# Designing a minibinder against an anti-sigma factor antagonist

The target is an anti-sigma factor antagonist from an Acidobacteriota bacterium.

Target sequence: MMQIEVIEDESQHVVIVGLSGRMDSSNSRAFEEKMVNLIQAGKTRMVVDCAQLQYISSAGLRVFLMAAKQLTMAKGKLILASLNDDVRQVFNLTGFSSIFQICDSREEAIRNHGD

Starting binder, 76 residues: MSEEARRKIRALLLEFLAGAKGVIQYYKRVKAEAKGKEDAEEIVRKALPYVFDELPKALEEFDRGVDKVEAEDAAQ

Co-folded model of the target and the binder:
């Protein structure tokens, strides 16, 4: 089961998307729709907070790639935060750690959007 | 899952990793060539659409292959 929480930090103009649980093909569309809707609404300074994300499948990885593409085209920025060891190892093994900006905490990710 | 199915899935994973490595190496070369230039960020940003198109294709091929192996194994 996966849960998605959206927090808008109006003072920093950052949107935080928190993921909890296990992301797979059965629930990745919900994450995709949320990200697309936010980006189309002009939310281009985004953090995906993975502190409670236990597992990610290839379907979930494809959503991260799609969101990163759309944010790149919109001249926005996507920062991932708090990958656990297992998820981080997936990003390292695939080489995705070299194409995503990854921070250790939500707070660090928010700072990296601002000055 | 049978040993044969596990072996096929490992082979599919290795094929995915090899393809993804090629795409990532391209991106890293673009970053290295852009380093120090005034417009480095724009140069790197212009290369990202290729990366974000090719990596999902490789993931989809991997998933399709795994689905096929699992279907064949379940039919045993």
């Amino acid at each position: 089961m996966m849960q998605i929480e959206v927090i808008e930090d109006e003072s920093q103009h950052v949107v935080i998307v928190g993921l909890s649980g296990r992301m797979d093909s059965s629930n990745s569309r919900a994450f995709e729709e949320k990200m697309v809707n936010l980006i189309q609404a002009g939310k281009t300074r985004m953090v995906v907070d993975c502190a409670q994300l236990q597992y990610i499948s290839s379907a979930g990885l494809r959503v991260f790639l799609m969101a990163a593409k759309q944010l790149t085209m919109a001249k926005g920025k996507l920062i991932l935060a708090s990958l656990n060891d297992d998820v981080r190892q997936v990003f390292n093994l695939t080489g995705f750690s070299s194409i995503f900006q990854i921070c250790d905490s939500r707070e660090e990710a928010i700072r990296n959007h601002g000055d | 899952m049978s040993e044969e199915a596990r072996r096929k899935i490992r082979a599919l994973l290795l094929e995915f990793l090899a393809g993804a490595k090629g795409v990532i190496q391209y991106y890293k070369r673009v970053k290295a060539e852009a380093k120090g230039k005034e417009d480095a960020e724009e140069i790197v940003r212009k290369a990202l659409p290729y990366v974000f198109d090719e990596l999902p294709k490789a993931l989809e091929e991997f998933d399709r292959g795994v689905d096929k192996v699992e279907a064949e194994d379940a039919a045993q």

All structures and outcomes here are predictions from models, and none has been checked by experiment.

## 1. A20->F, L55->F and D63->N

Problem: In the starting binder, A20 grazes target T94, L55 rests against target L65 and F96, and D63 hydrogen-bonds to target S58 and forms a salt bridge with R62. What do A20->F, L55->F and D63->N do together?

Solution: They are predicted to be severely damaging, and the starting design remains the current lead. The binder can no longer be placed reliably on the target. Two new rings may crowd the interface while asparagine gives up a charge pair, but these effects cannot be separated.

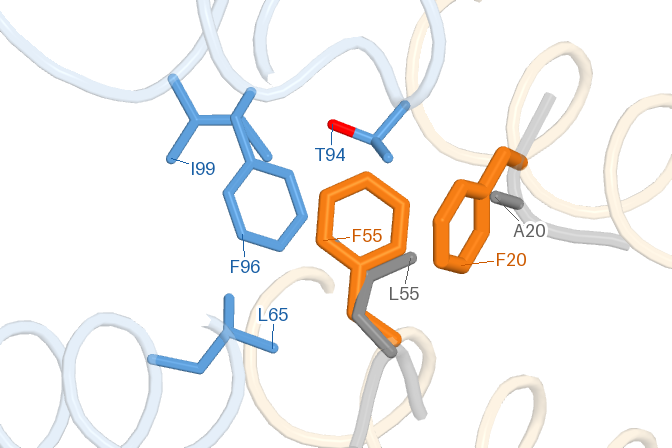
L55->F and A20->F near target L65, T94, F96 and I99, with old side chains gray, new ones orange and target residues blue. Each close-up shows one of several predicted models, with close polar atoms joined by dashes; the text follows the consensus of the predictions, so the two can differ.

## 2. F16->S, L17->F and D63->S

Problem: Binder F16 touches target T94, L17 touches target L93, and D63 bonds with target S58 and R62. How does a variant with F16->S, L17->F and D63->S fare?

Solution: It scores below the current lead. S16 has no lasting contact, F17 meets T94, and S63 only skims S58 and R62. Binder L13 reaches target V90, L93 and T94, but the salt bridge from binder D53 to target K69 disappears. The new nonpolar contacts apparently cannot offset the losses.

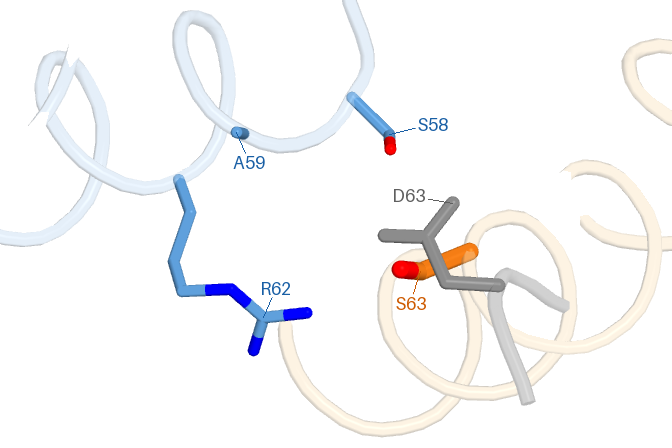
D63->S beside target S58, A59 and R62.

## 3. L48->Q, F52->Y and D53->Q

Problem: Binder L48 leans on target T72, F52 lies among target L65, A68, K69 and I99, and D53 pairs with K69. What follows from L48->Q, F52->Y and D53->Q?

Solution: The variant falls far below the current lead. Q48 and Q53 hydrogen-bond to T72 and K69 respectively, while Y52 trades L65 and I99 for T72. The added hydrogen bonds may be poor compensation for lost hydrophobic packing.

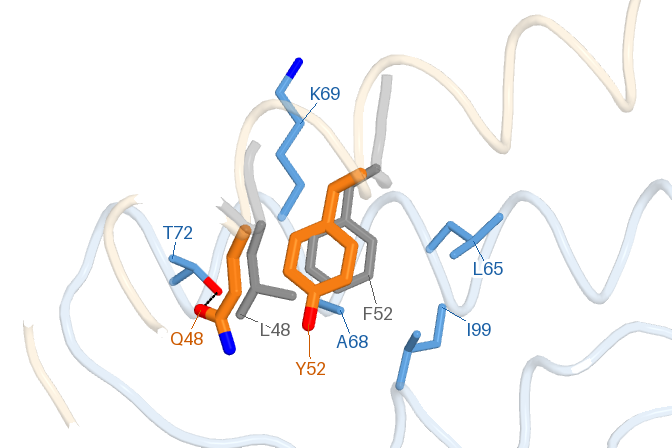
F52->Y and L48->Q with target L65, A68, K69, T72 and I99.

## 4. D63->E

Problem: Binder D63 bonds with target S58 and R62. What does one extra methylene, D63->E, do?

Solution: It is predicted to be damaging. E63 keeps both interactions, nestles against S58 and adds a hydrogen bond to the backbone of target A59, while binder P56 loses R62. The longer side chain may shift the local fit, though the contacts do not clearly explain the decline.

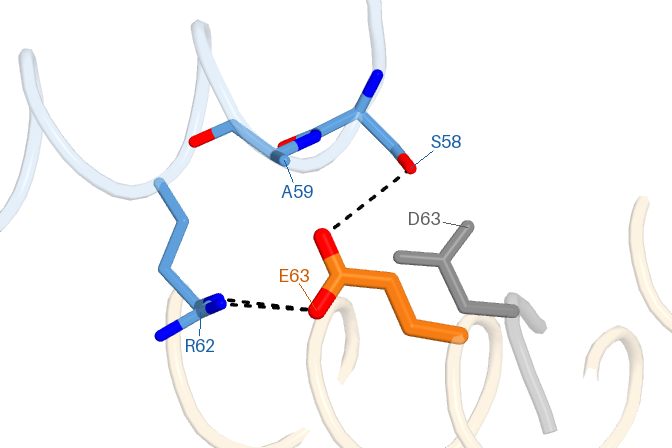
D63->E beside target S58, A59 and R62.

## 5. I24->E, F52->Y and D63->E

Problem: Binder I24 covers target G95, F52 touches target L65, A68, K69 and I99, and D63 engages target S58 and R62. How do I24->E, F52->Y and D63->E compare with the current lead?

Solution: Together they score far below it. All three positions keep their partners, and E24 adds a hydrogen bond to target S98, but binder L59 loses target F96. Partly burying a carboxylate and a hydroxyl could cost more than the new bond returns.

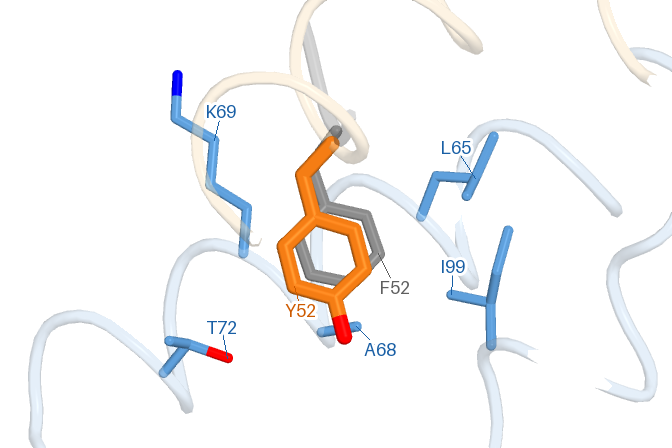
F52->Y among target L65, A68, K69, T72 and I99.

## 6. F16->G

Problem: Binder F16 lies against target T94. What happens when F16->G removes its side chain?

Solution: The predicted damage is large, and no dependable binding arrangement emerges. Serine here, with other substitutions, was less harmful in variant 2, so glycine's tendency to loosen helices may compound the loss of the ring.

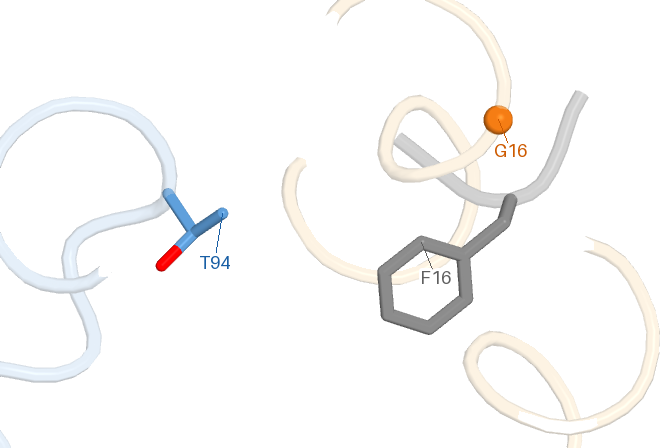
F16->G next to target T94.

## 7. P49->V, F52->L and D63->E

Problem: Binder P49 has no consistent target contact, F52 touches target L65, A68, K69 and I99, and D63 bonds with target S58 and R62. What comes of P49->V, F52->L and D63->E?

Solution: The combination is predicted to be highly advantageous and becomes the current lead. V49 reaches target K69, T72 and M73. L52 keeps L65, A68 and K69, and binder L48 picks up I99. E63 bonds as in variant 4, and binder K28 hydrogen-bonds to target S98.

Replacing proline plausibly steadies the binder's second helix while extending the interface. Since D63->E alone was damaging, the gain probably involves the other substitutions, but neither is isolated.

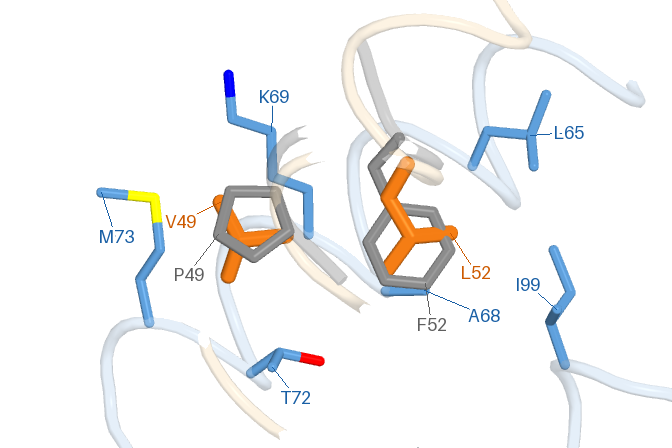
F52->L and P49->V with target L65, A68, K69, T72, M73 and I99.

## 8. P56->I

Problem: Binder P56, also in the second helix, touches target R62 and L65. What is the effect of P56->I?

Solution: This variant scores above the current lead and replaces it. I56 keeps both partners and adds target M66. Binder F16 gains target F96, E60 gains R62, and I24 meets target I99 as L48 and V51 leave it. Proline lacks the amide hydrogen needed for helical hydrogen bonding, so restoring it may matter as much as the added packing.

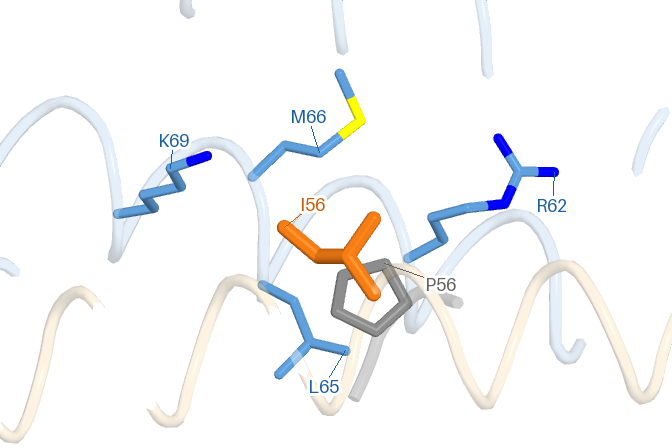
P56->I beside target R62, L65, M66 and K69.

## 9. M1->P

Problem: Binder M1 sits in a terminal loop with no lasting target contact. Does M1->P matter?

Solution: It is predicted to be neutral, and the current lead stays. P1 is equally uninvolved, and at the chain's tip it presumably interrupts no helix. Binder I24 loses target I99, suggesting that this contact is marginal.

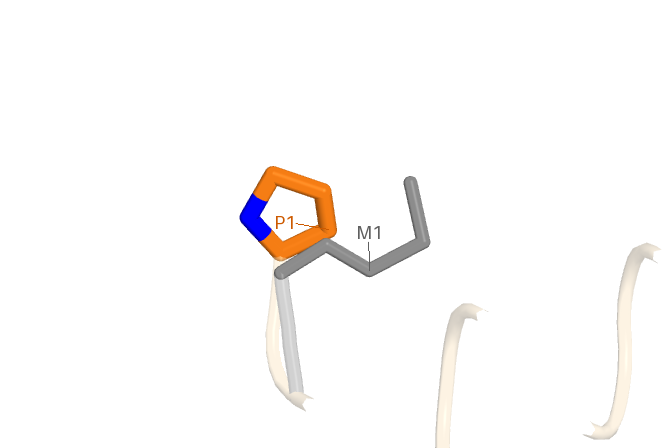
M1->P, with no target residue near enough to be drawn.

## 10. D53->Q

Problem: Binder D53 lies against target K69 and forms a salt bridge with it. What does the uncharged D53->Q do?

Solution: The substitution is predicted to be tolerated, without displacing the current lead. Q53 still touches K69 and hydrogen-bonds to it, so a neutral polar partner seems sufficient. It is therefore unlikely to explain the fall of variant 3 alone.

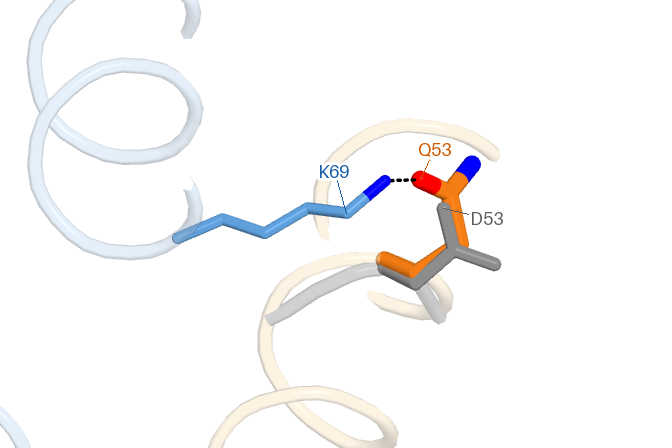
D53->Q facing target K69.

## 11. E60->D

Problem: Binder E60 rests against target R62. What changes with the shorter E60->D?

Solution: The variant scores level with the current lead, which is kept. D60 forms a salt bridge with R62 while binder E63 loses its own. The arginine appears simply to swap partners.

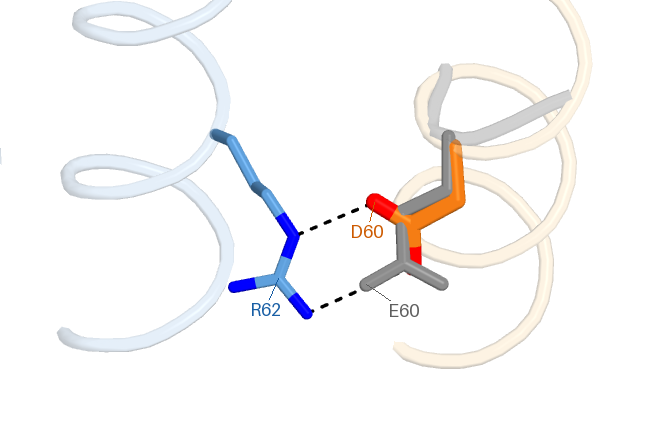
E60->D facing target R62.

## 12. F16->N, I24->Y and L59->I

Problem: Binder F16 touches target F96, I24 covers target G95 and I99, and L59 meets target S58, L61 and R62. Where do F16->N, I24->Y and L59->I leave the design?

Solution: They leave it far below the current lead. Y24 keeps its partners and hydrogen-bonds to the backbone of target T94, but N16 loses steady contact and I59 misses L61. Giving up two hydrophobic contacts probably outweighs the new bond.

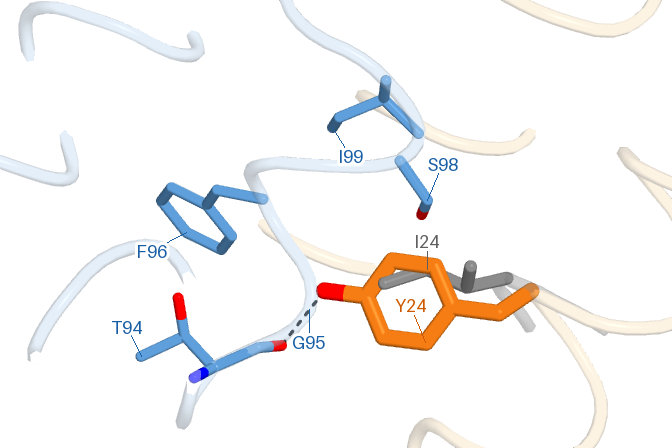
I24->Y near target T94, G95, F96, S98 and I99.

## 13. I56->D

Problem: Binder I56 touches target R62, L65 and M66. How does a charge fare here, with I56->D?

Solution: It is predicted to be tolerated, and the current lead is unchanged. D56 exchanges that packing for a salt bridge with R62. Two such different side chains performing alike suggests that variant 8 benefited largely from removing proline, although the salt bridge may also compensate.

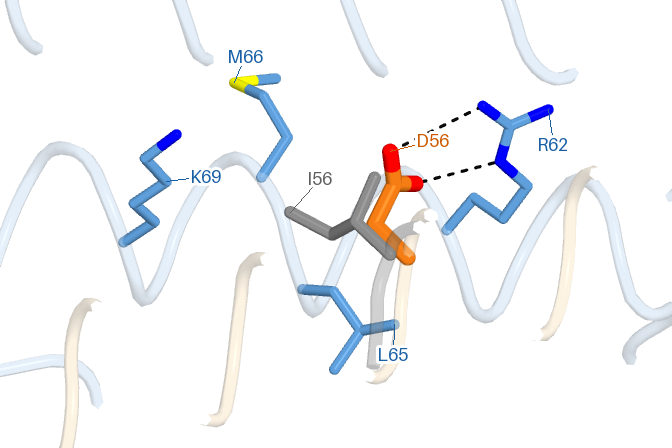
I56->D beside target R62, L65, M66 and K69.

## 14. Y27->T, L55->W and L59->D

Problem: Binder Y27 touches target I99, L55 touches target L65 and F96, and L59 meets target S58, L61 and R62. What results from Y27->T, L55->W and L59->D?

Solution: Heavy damage is predicted. T27 loses steady contact, and D59 forms a salt bridge with R62 but leaves L61. W55 spreads onto target T94, G95 and I99, while binder F16 loses F96. Tryptophan may crowd its neighbours, and aspartate may suit a leucine's niche poorly.

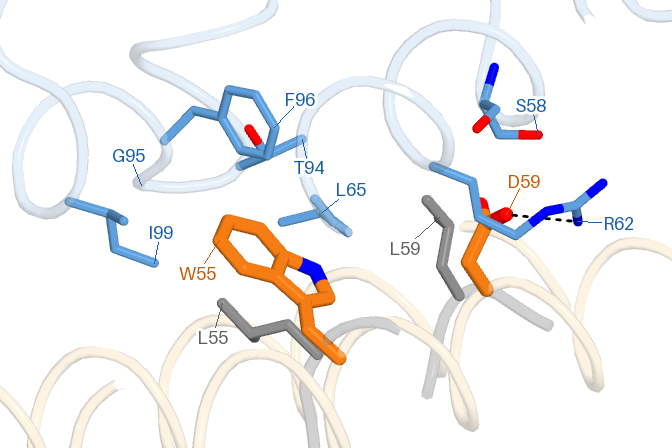
L55->W and L59->D with target S58, R62, L65, T94, G95, F96 and I99.

## 15. D53->E, E54->Q and E63->A

Problem: Binder D53 pairs with target K69, E54 has no regular partner, and E63 bonds with target S58, A59 and R62. How do D53->E, E54->Q and E63->A perform?

Solution: They roughly match the current lead, which stays. E53 preserves the salt bridge, Q54 remains uninvolved, and A63 just brushes S58. Binder E60 now forms a salt bridge with R62, perhaps making the bonds at position 63 dispensable.

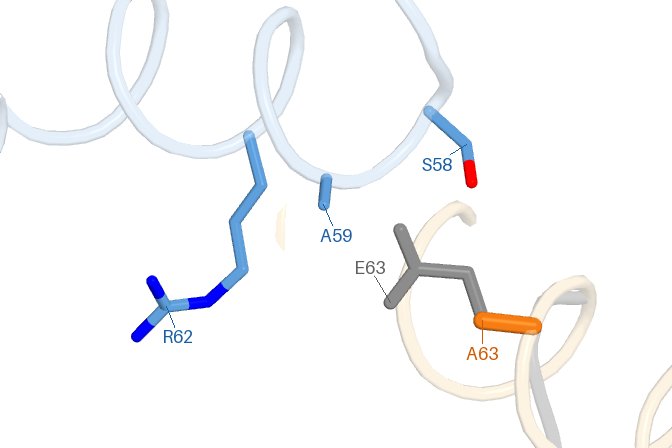
E63->A beside target S58, A59 and R62.

## 16. F16->I, A20->M and L52->F

Problem: Binder F16 touches target F96, A20 grazes target T94, and L52 meets target L65, A68 and K69. What do F16->I, A20->M and L52->F bring?

Solution: The set is predicted to be tolerated, and the current lead holds. I16 has no steady contact, but M20 reaches T94 and F96, possibly taking over from the lost ring. F52 adds target I99 to leucine's partners. Its acceptability hints that position 49 mattered more than 52 in variant 7.

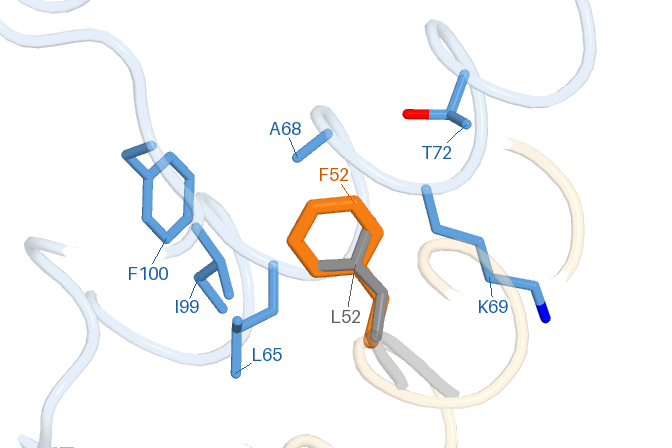
L52->F among target L65, A68, K69, T72, I99 and F100.

## 17. L48->F

Problem: Binder L48 leans on target T72. What does the larger L48->F do?

Solution: It scores about even with the current lead and is not adopted. F48 keeps T72 and adds target I99. Binder I24 and Y27 already reach I99 in the current lead, so further coverage may offer little.

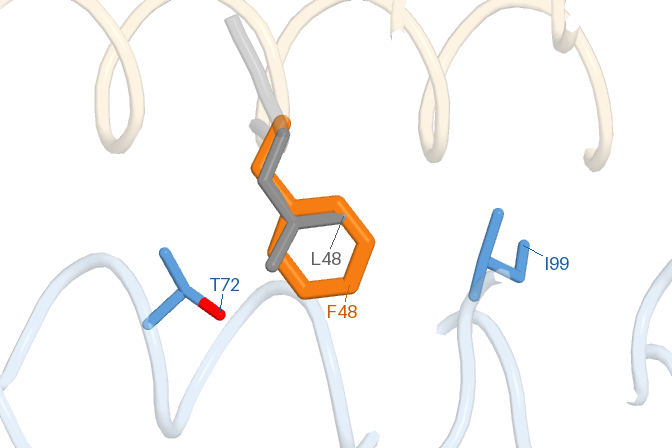
L48->F near target T72 and I99.

## The final design and what the target wants

The best design is variant 8, carrying P49->V, F52->L, P56->I and D63->E. It scores far above the start, and its interface is predicted with confidence.

Final sequence: MSEEARRKIRALLLEFLAGAKGVIQYYKRVKAEAKGKEDAEEIVRKALVYVLDELIKALEEFERGVDKVEAEDAAQ

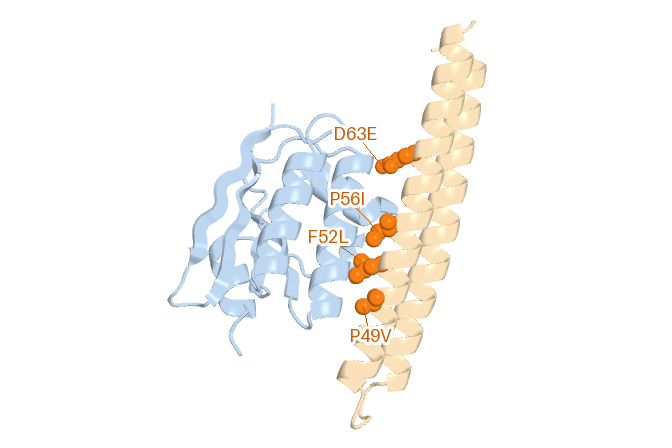
The final complex, with the target pale blue, the binder pale orange and side chains that differ from the start as orange spheres.

The predictions favor a proline-free second helix with a hydrophobic face. Binder L48 and V49 cover target T72, with V49 also reaching M73. Leucine or phenylalanine at 52 meets target L65 and A68, L55 meets L65 and F96, and L59 reaches L61. On the first helix, they favor a bulky nonpolar group near target T94 and F96, from F16 or possibly M20, with I24 and Y27 over target I99.

Polar positions look more forgiving. Target K69 accepts an acid or glutamine at binder position 53, and target R62 accepts an acid at 56, 60 or 63. Position 56 also takes isoleucine.

The predictions argue against glycine at 16. They also disfavor, though only in combinations, small polar residues at 16, tyrosine at 52, aromatic rings at 55, and replacements for I24 or L59. Extra hydrogen bonds do not appear to repay disturbing the hydrophobic face.